Fitting a nanobody to a helical site on a BolA protein

How can a binder cover greasy side chains when charged ones lie right beside them? That is the problem posed by this mostly helical site on a BolA family transcriptional regulator from a Rickettsiales bacterium. Its isoleucines and valine sit among glutamates, arginines and lysine, next to a loop carrying alanine and proline. Every structure and outcome described here is computed rather than measured.

The target sequence is: MLEKKRIEEILNISFAPSFLQVIDNSKDHEGHVGVKGNHGETHFYIKMNSDLFKQLNKVQMHQKVYTVLKEEFDRGLHAVQLDLN

The starting nanobody is: QVQLVESGGGLVQPGGSLRLSCAASGFTFSDYIMGWFRQDPGKEREFVAALRVSRGLAAYADSVKGRFTISRDNAKNTLYLQMNNPKPEDTAVYYCARLSDVFLVRDPDSYDYWGQGTQVTVSS

Structure prediction before any mutation:
């Protein structure tokens, strides 16, 4: 299951970014007590620059990304770190 | 007014190919994300593929990735779905749709205009 590629595809179509970096940090969180029996729950770092973020503040940018990734969170995406410009 | 007219459906053998077309009118085609969905009777519409028309950026359902290709011809205001190596489970009515301002490309409730559909039947 290649969540990274699916996330990249979704972000590319939705935001048409000039820069996109998606890093799978899931193994940095393996074995944490807070992982409730779901091994391999996903953590991603996302750096993205998009002209569609013009005129938006950081909260608005984050909200749009969370909305766009809603299905991925429903599917088991645990957390994302966002660096949006 | 906005119109989406699908064509190109029909009977195809497994392993063959078929190309669906969607003629768009009544709006600026290149400003939008367009999608293909499919539906069996009595079931919800299932996402197949979407395309940001201006840049040709595409997204696909996992079940069709590597077999189907979404594309467009901006001069003809036409969206395409090339279906290679179809399987019996790809049998459905295929719909072309236009995404509204909500960025949920895989959610059929985020699409504001729909064509009437074209039947694709993959022989078993």
């Amino acid at each position: 299951m290649l969540e990274k590629k699916r996330i990249e595809e979704i972000l590319n179509i939705s935001f048409a970014p000039s820069f996109l970096q998606v890093i799978d940090n899931s193994k940095d969180h393996e074995g944490h007590v807070g992982v409730k029996g779901n091994h391999g729950e996903t953590h991603f770092y996302i750096k993205m620059n998009s002209d569609l973020f013009k005129q938006l503040n950081k909260v608005q940018m984050h909200q749009k990304v969370y909305t766009v990734l809603k299905e991925e969170f429903d599917r088991g995406l645990h957390a994302v770190q966002l660096d949006l410009n | 007014q906005v119109q989406l007219v699908e064509s190109g459906g029909g009977l195809v053998q497994p392993g063959g190919s078929l190309r669906l077309s969607c003629a768009a009118s009544g709006f600026t085609f290149s400003d939008y994300i367009m999608g293909w969905f499919r539906q069996d009777p009595g079931k919800e519409r299932e996402f197949v593929a979407a395309l940001r028309v201006s840049r040709g950026l595409a997204a696909y359902a996992d079940s069709v990735k590597g077999r189907f290709t979404i594309s467009r011809d901006n001069a003809k205001n036409t969206l395409y779905l090339q279906m290679n190596n179809p399987k019996p489970e790809d049998t459905a009515v295929y719909y072309c749709a236009r995404l509204s301002d909500v960025f949920l490309v895989r959610d059929p409730d985020s699409y504001d205009y729909w064509g009437q559909g074209t039947q694709v039947t993959v022989s078993s």

Residues are numbered sequentially along each chain, with no antibody numbering scheme. Mutations are always in the binder, and each variant is built on and compared with the best design so far.

Would asparagine in place of Arg52 and alanine in place of Val105 give a better binder? Arg52, in CDR2, hydrogen-bonds to the target backbone at Ile13 and Ser14 and rests on Ala16, while Val105, in CDR3, packs on target Ile13. No, the prediction is far worse, with no reliable pose. Both replacements are shorter and may fail to reach, but their effects cannot be separated.

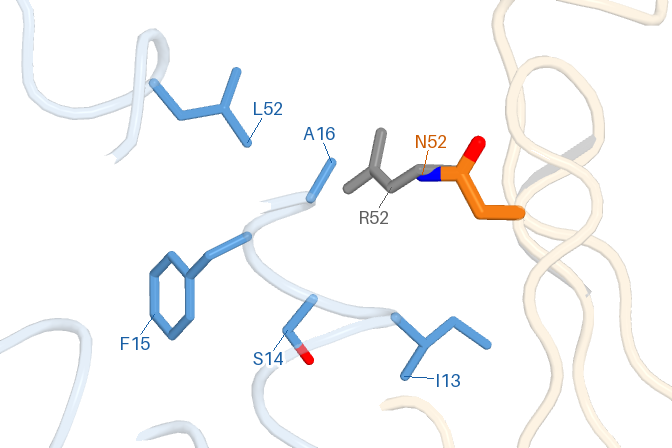
Asparagine in place of Arg52, laid onto the earlier pose near target Ile13, Ser14 and Ala16, with the old side chain gray, the new one orange and target residues blue. In every panel, a dashed line is a polar contact in that particular model; the text follows the consensus of the predictions, so the two can differ.

What do phenylalanines in place of Leu51 and Leu104 do to binding? Leu51, in CDR2, only grazes target Ile13, and Leu104, in CDR3, lies against target Thr67 and Val68. Predicted binding weakens, and the complex has no dependable pose. One or both rings may be too bulky.

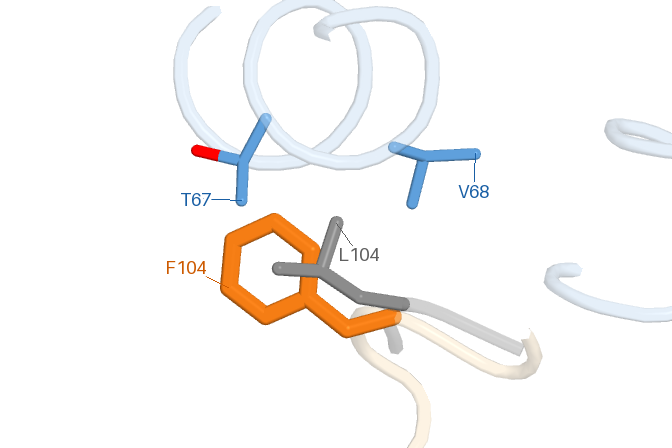
Phenylalanine in place of Leu104, with target Thr67 and Val68.

Are arginine in place of Leu104 and glycine in place of Arg106 a gain, a loss or a wash? Leu104 covers target Thr67 and Val68. Arg106, also in CDR3, forms a salt bridge with target Glu9 and packs on Glu71, but sits near the like charge of Arg75. The pair is a predicted wash and is not kept. Arg104 retains Thr67 but approaches the target's positive Lys70, Gly106 hardly reaches Glu71, and binder Ala59 loses target Glu9. Arg106 may therefore bring little net benefit.

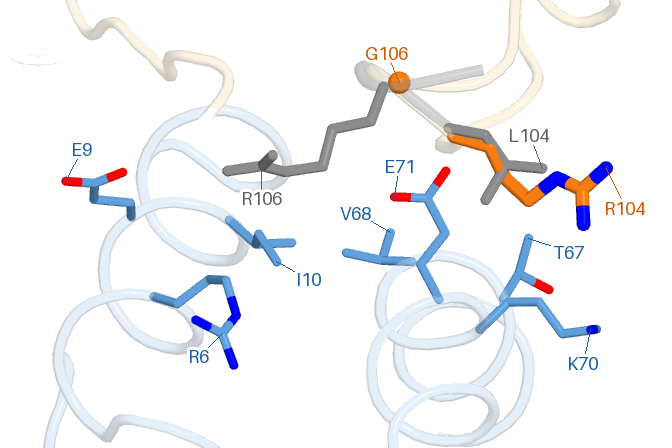
Arginine in place of Leu104 and glycine in place of Arg106, with target Glu9, Thr67, Lys70 and Glu71.

How does a variant with phenylalanine in place of Leu57 and valine in place of Ala59 compare? In CDR2, Leu57 touches target Ala16, and Ala59 touches target Glu9 and Ile13. It is predicted to outperform the starting design, and both mutations carry forward. Phe57 spans target Asn12, Ile13 and Ala16, and Val59 adds Ile10. Broader nonpolar coverage of this helix probably outweighs the loss of Arg106's salt bridge to target Glu9.

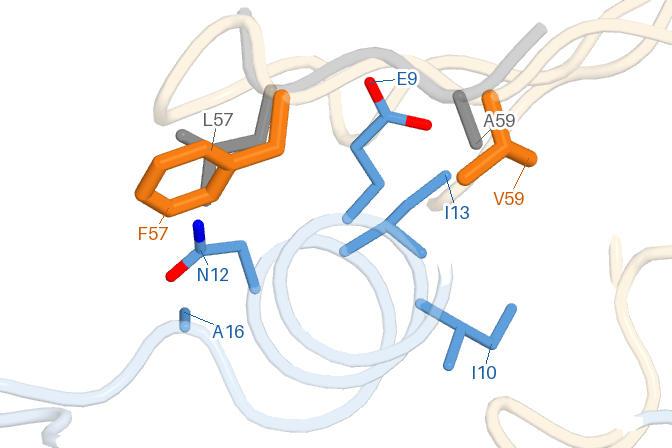
Phenylalanine in place of Leu57 and valine in place of Ala59, with target Glu9, Ile10, Asn12, Ile13 and Ala16.

How would the binder fare with leucine in place of Phe57 and glutamate in place of Arg106? Phe57 covers target Asn12, Ile13 and Ala16, and Arg106 now packs and pairs with target Glu71. It is expected to fare far worse. Leu57 holds only Asn12, and Val59 loses target Ile10. Glu106 pairs with target Arg6 and Arg75 but lies near negative Glu71. Lost packing and repulsion could both contribute.

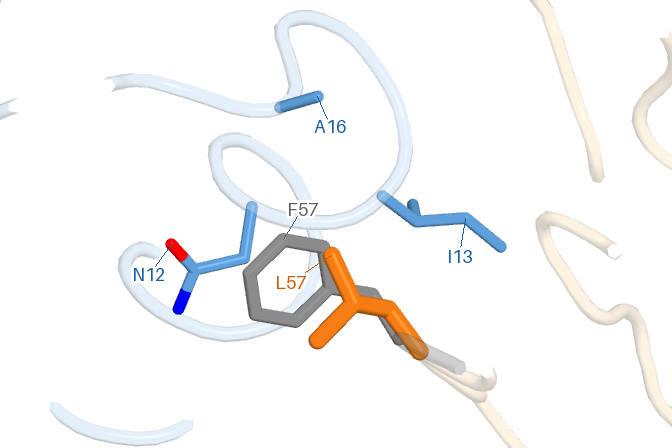
Leucine in place of Phe57, with target Asn12, Ile13 and Ala16.

Would glutamine in place of Ile33 and asparagine in place of Val59 improve the binder? Ile33, in CDR1, meets target Ile13, and Val59 meets target Glu9, Ile10 and Ile13. No, the variant is predicted to be far worse, and its placement is uncertain. Polar amides probably suit this greasy patch poorly, since they shed water without finding hydrogen-bond partners.

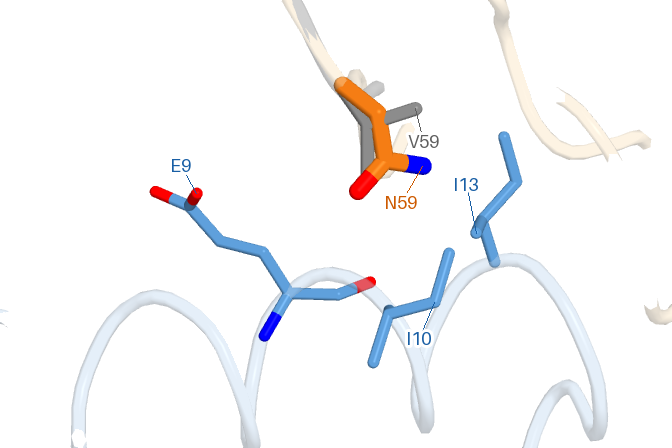
Asparagine in place of Val59, laid onto the earlier pose near target Glu9, Ile10 and Ile13.

What follows from valine in place of Ala50? This small CDR2 residue only brushes target Ile13. Computed binding becomes weaker. Val50 does pack on Ile13, so the contacts do not explain the loss, though crowding is possible.

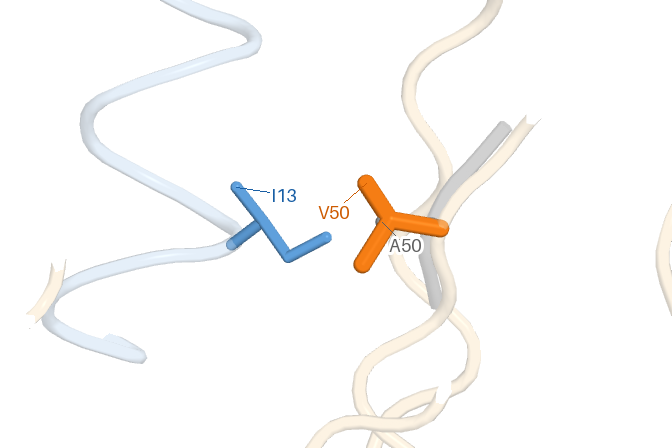
Valine in place of Ala50, with target Ile13.

Is methionine in place of Arg52 a gain, a loss or a wash? The arginine bonds to the target backbone at Ile13 and Ser14 and leans on Ala16. It is a large predicted loss, leaving no trustworthy pose. Methionine is long, but its side chain cannot donate hydrogen bonds. This lone mutation suggests that arginine's polar tip anchors the binder to backbone carbonyls at the end of the helix.

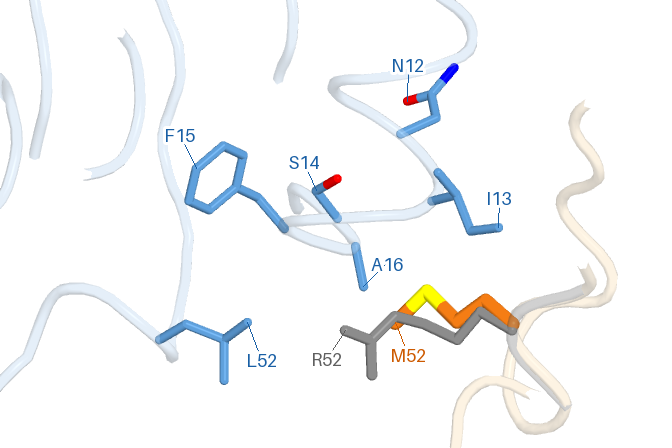
Methionine in place of Arg52, laid onto the earlier pose near target Ile13, Ser14 and Ala16.

How do lysine in place of Arg55 and isoleucine in place of Val105 compare with the best design so far? Arg55, in CDR2, hydrogen-bonds to the backbone of target Ala16, and Val105 now only skims target Ile10 and Ser14. The predicted affinities match closely, and neither mutation is kept. Lys55 makes no lasting contact, while Ile105 packs on target Ile10, Ile13 and Ser14. Binder Phe103 trades target Phe15 for Ser14. Added packing may offset the lost bond.

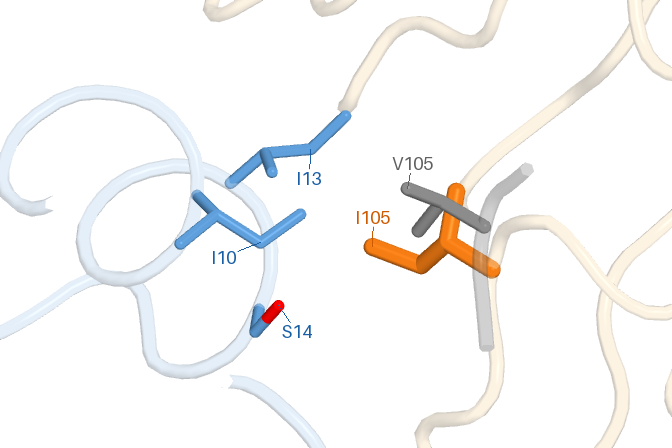
Isoleucine in place of Val105, with target Ile10, Ile13 and Ser14.

How would the binder do with valine in place of Phe57? The ring lies across target Asn12, Ile13 and Ala16. The prediction is far worse. Val57 keeps Asn12 and Ile13 but misses Ala16, and Val59 loses target Ile10. With only one residue changed, this suggests that the ring's breadth matters and helps seat its neighbor.

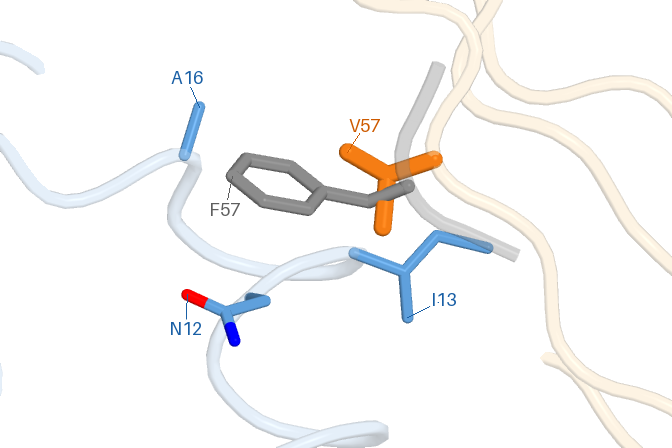
Valine in place of Phe57, with target Asn12, Ile13 and Ala16.

Would isoleucine in place of Phe29 and leucine in place of Phe57 make a better binder? Phe29, in CDR1, has no persistent target contact, whereas Phe57 touches target Asn12, Ile13 and Ala16. No, the modelled binder is worse. Ile29 stays off the target and Leu57 misses Asn12. Binder Arg106 gains a salt bridge to target Glu72, while Phe103 loses target Phe15. Reduced coverage at 57 is again plausible, though Ile29 could also disturb its own loop.

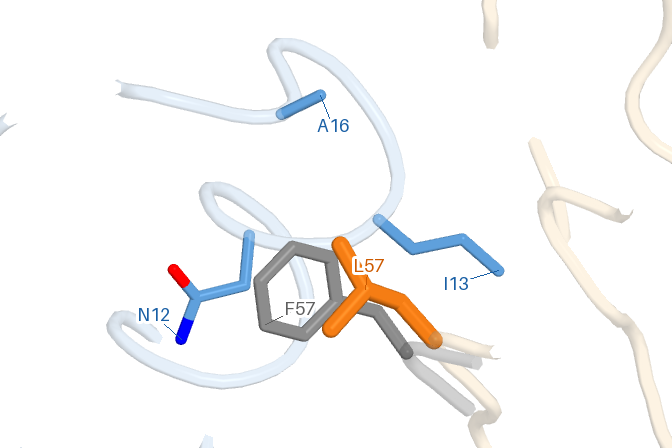
Leucine in place of Phe57, with target Asn12, Ile13 and Ala16.

What effect does leucine in place of Arg52 have? The arginine contacts target Ala16 and bonds to the backbone of Ile13 and Ser14. Binding is predicted to weaken. The binder adopts a different pose, with Leu52 against target Glu9. Like methionine, leucine lacks side-chain donors, which probably costs the original anchor.

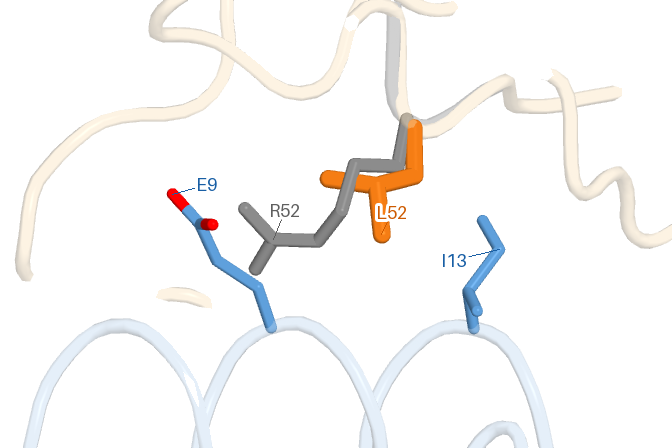
Leucine in place of Arg52, with the old binder laid onto the new pose near target Glu9 and Ile13.

Are asparagine in place of Phe57 and alanine in place of Val59 a gain, a loss or a wash? Together the old residues cover target Glu9, Ile10, Asn12, Ile13 and Ala16. The computed loss is large, and no convincing pose emerges. Shrinking both, and making one polar, likely removes too much hydrophobic packing.

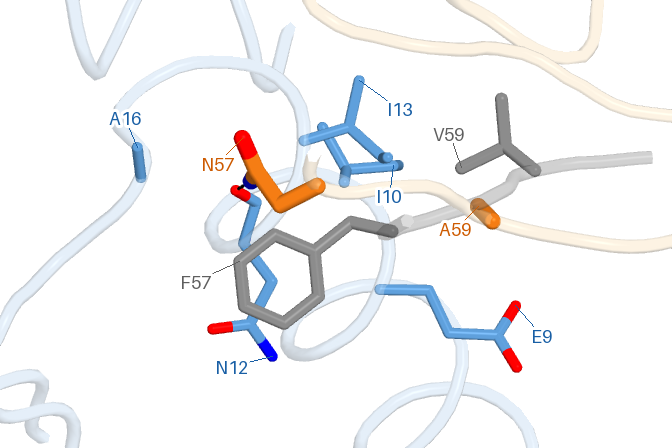
Asparagine in place of Phe57 and alanine in place of Val59, with target Glu9, Ile10, Asn12, Ile13 and Ala16.

How does a variant with methionine in place of Leu104 and phenylalanine in place of Arg106 measure up? Leu104 rests on target Thr67, and Arg106 packs against target Glu71 and forms a salt bridge with it. It surpasses the best design so far in predicted affinity, and both mutations are kept. Met104 retains Thr67, and Phe106 packs on target Ile10 and Glu71. The binder's framework residues Tyr60 and Asp62 gain a backbone hydrogen bond and a salt bridge, respectively, to target Arg6, and Phe103 gains target Ser14. Covering Ile10 may be worth more than an exposed ion pair, but neither mutation is tested alone.

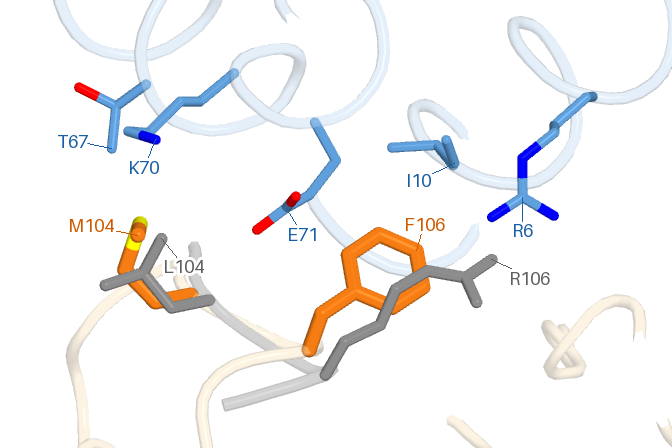
Methionine in place of Leu104 and phenylalanine in place of Arg106, with target Arg6, Ile10, Thr67 and Glu71.

How would the binder fare with proline in place of Val102? This CDR3 valine makes no consistent target contact. It is expected to fare better, and the proline stays. The backbone of Pro102 hydrogen-bonds to target Ser14, although Asp62 loses its bridge to target Arg6 and Phe103 leaves Ser14. Proline's rigidity may hold the loop in a shape suited to the new bond.

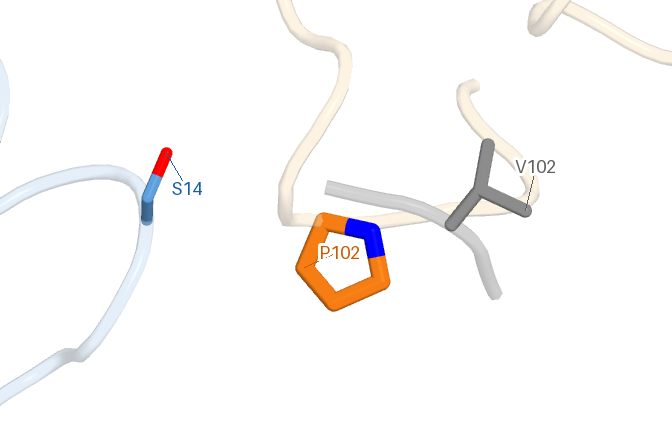
Proline in place of Val102, with the old binder laid onto the new pose near target Ser14.

Would methionine in place of Ile33 give a better binder? The isoleucine packs on target Ile13. No, the prediction is far worse. Met33 still packs there, so the contacts leave this unexplained. A compact, branched side chain may simply fit better than a flexible one.

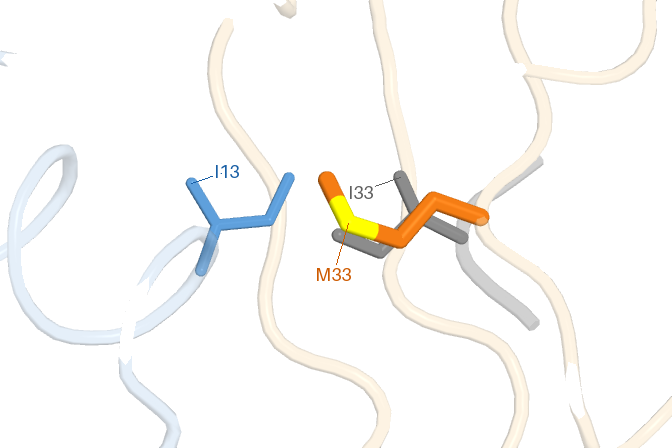
Methionine in place of Ile33, with target Ile13.

The best design overall carries Phe57, Val59, Pro102, Met104 and Phe106. It is predicted to bind far better than the starting nanobody, and its interface is modelled with confidence.

Its sequence is: QVQLVESGGGLVQPGGSLRLSCAASGFTFSDYIMGWFRQDPGKEREFVAALRVSRGFAVYADSVKGRFTISRDNAKNTLYLQMNNPKPEDTAVYYCARLSDPFMVFDPDSYDYWGQGTQVTVSS

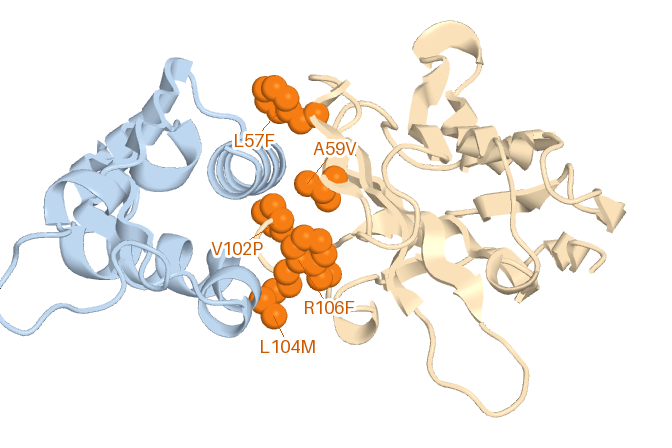
The whole final complex, with the target pale blue, the binder pale orange and side chains that differ from the start as orange spheres.

The predictions favor close hydrophobic coverage of target Ile10 and Ile13, supplied by branched side chains at binder positions 33, 59 and 105, a broad ring at 57 and, less certainly, another at 106. Binder Phe103, never mutated, covers target Phe15, Leu52, Lys64 and Val68. Precise hydrogen bonds complete the interface: Arg52 reaches the target backbone at Ile13 and Ser14, Arg55 reaches it at Ala16 and Pro17, and the backbone of Pro102 bonds to target Ser14. Of the two arginines, Arg52 appears the harder to replace.

The predictions disfavor removing the donors at binder position 52, shrinking 57, enlarging 50, putting methionine at 33 or bringing polar amides against the target's isoleucines. Salt bridges shift from variant to variant, so they look like a poor reason to give up packing or backbone hydrogen bonds.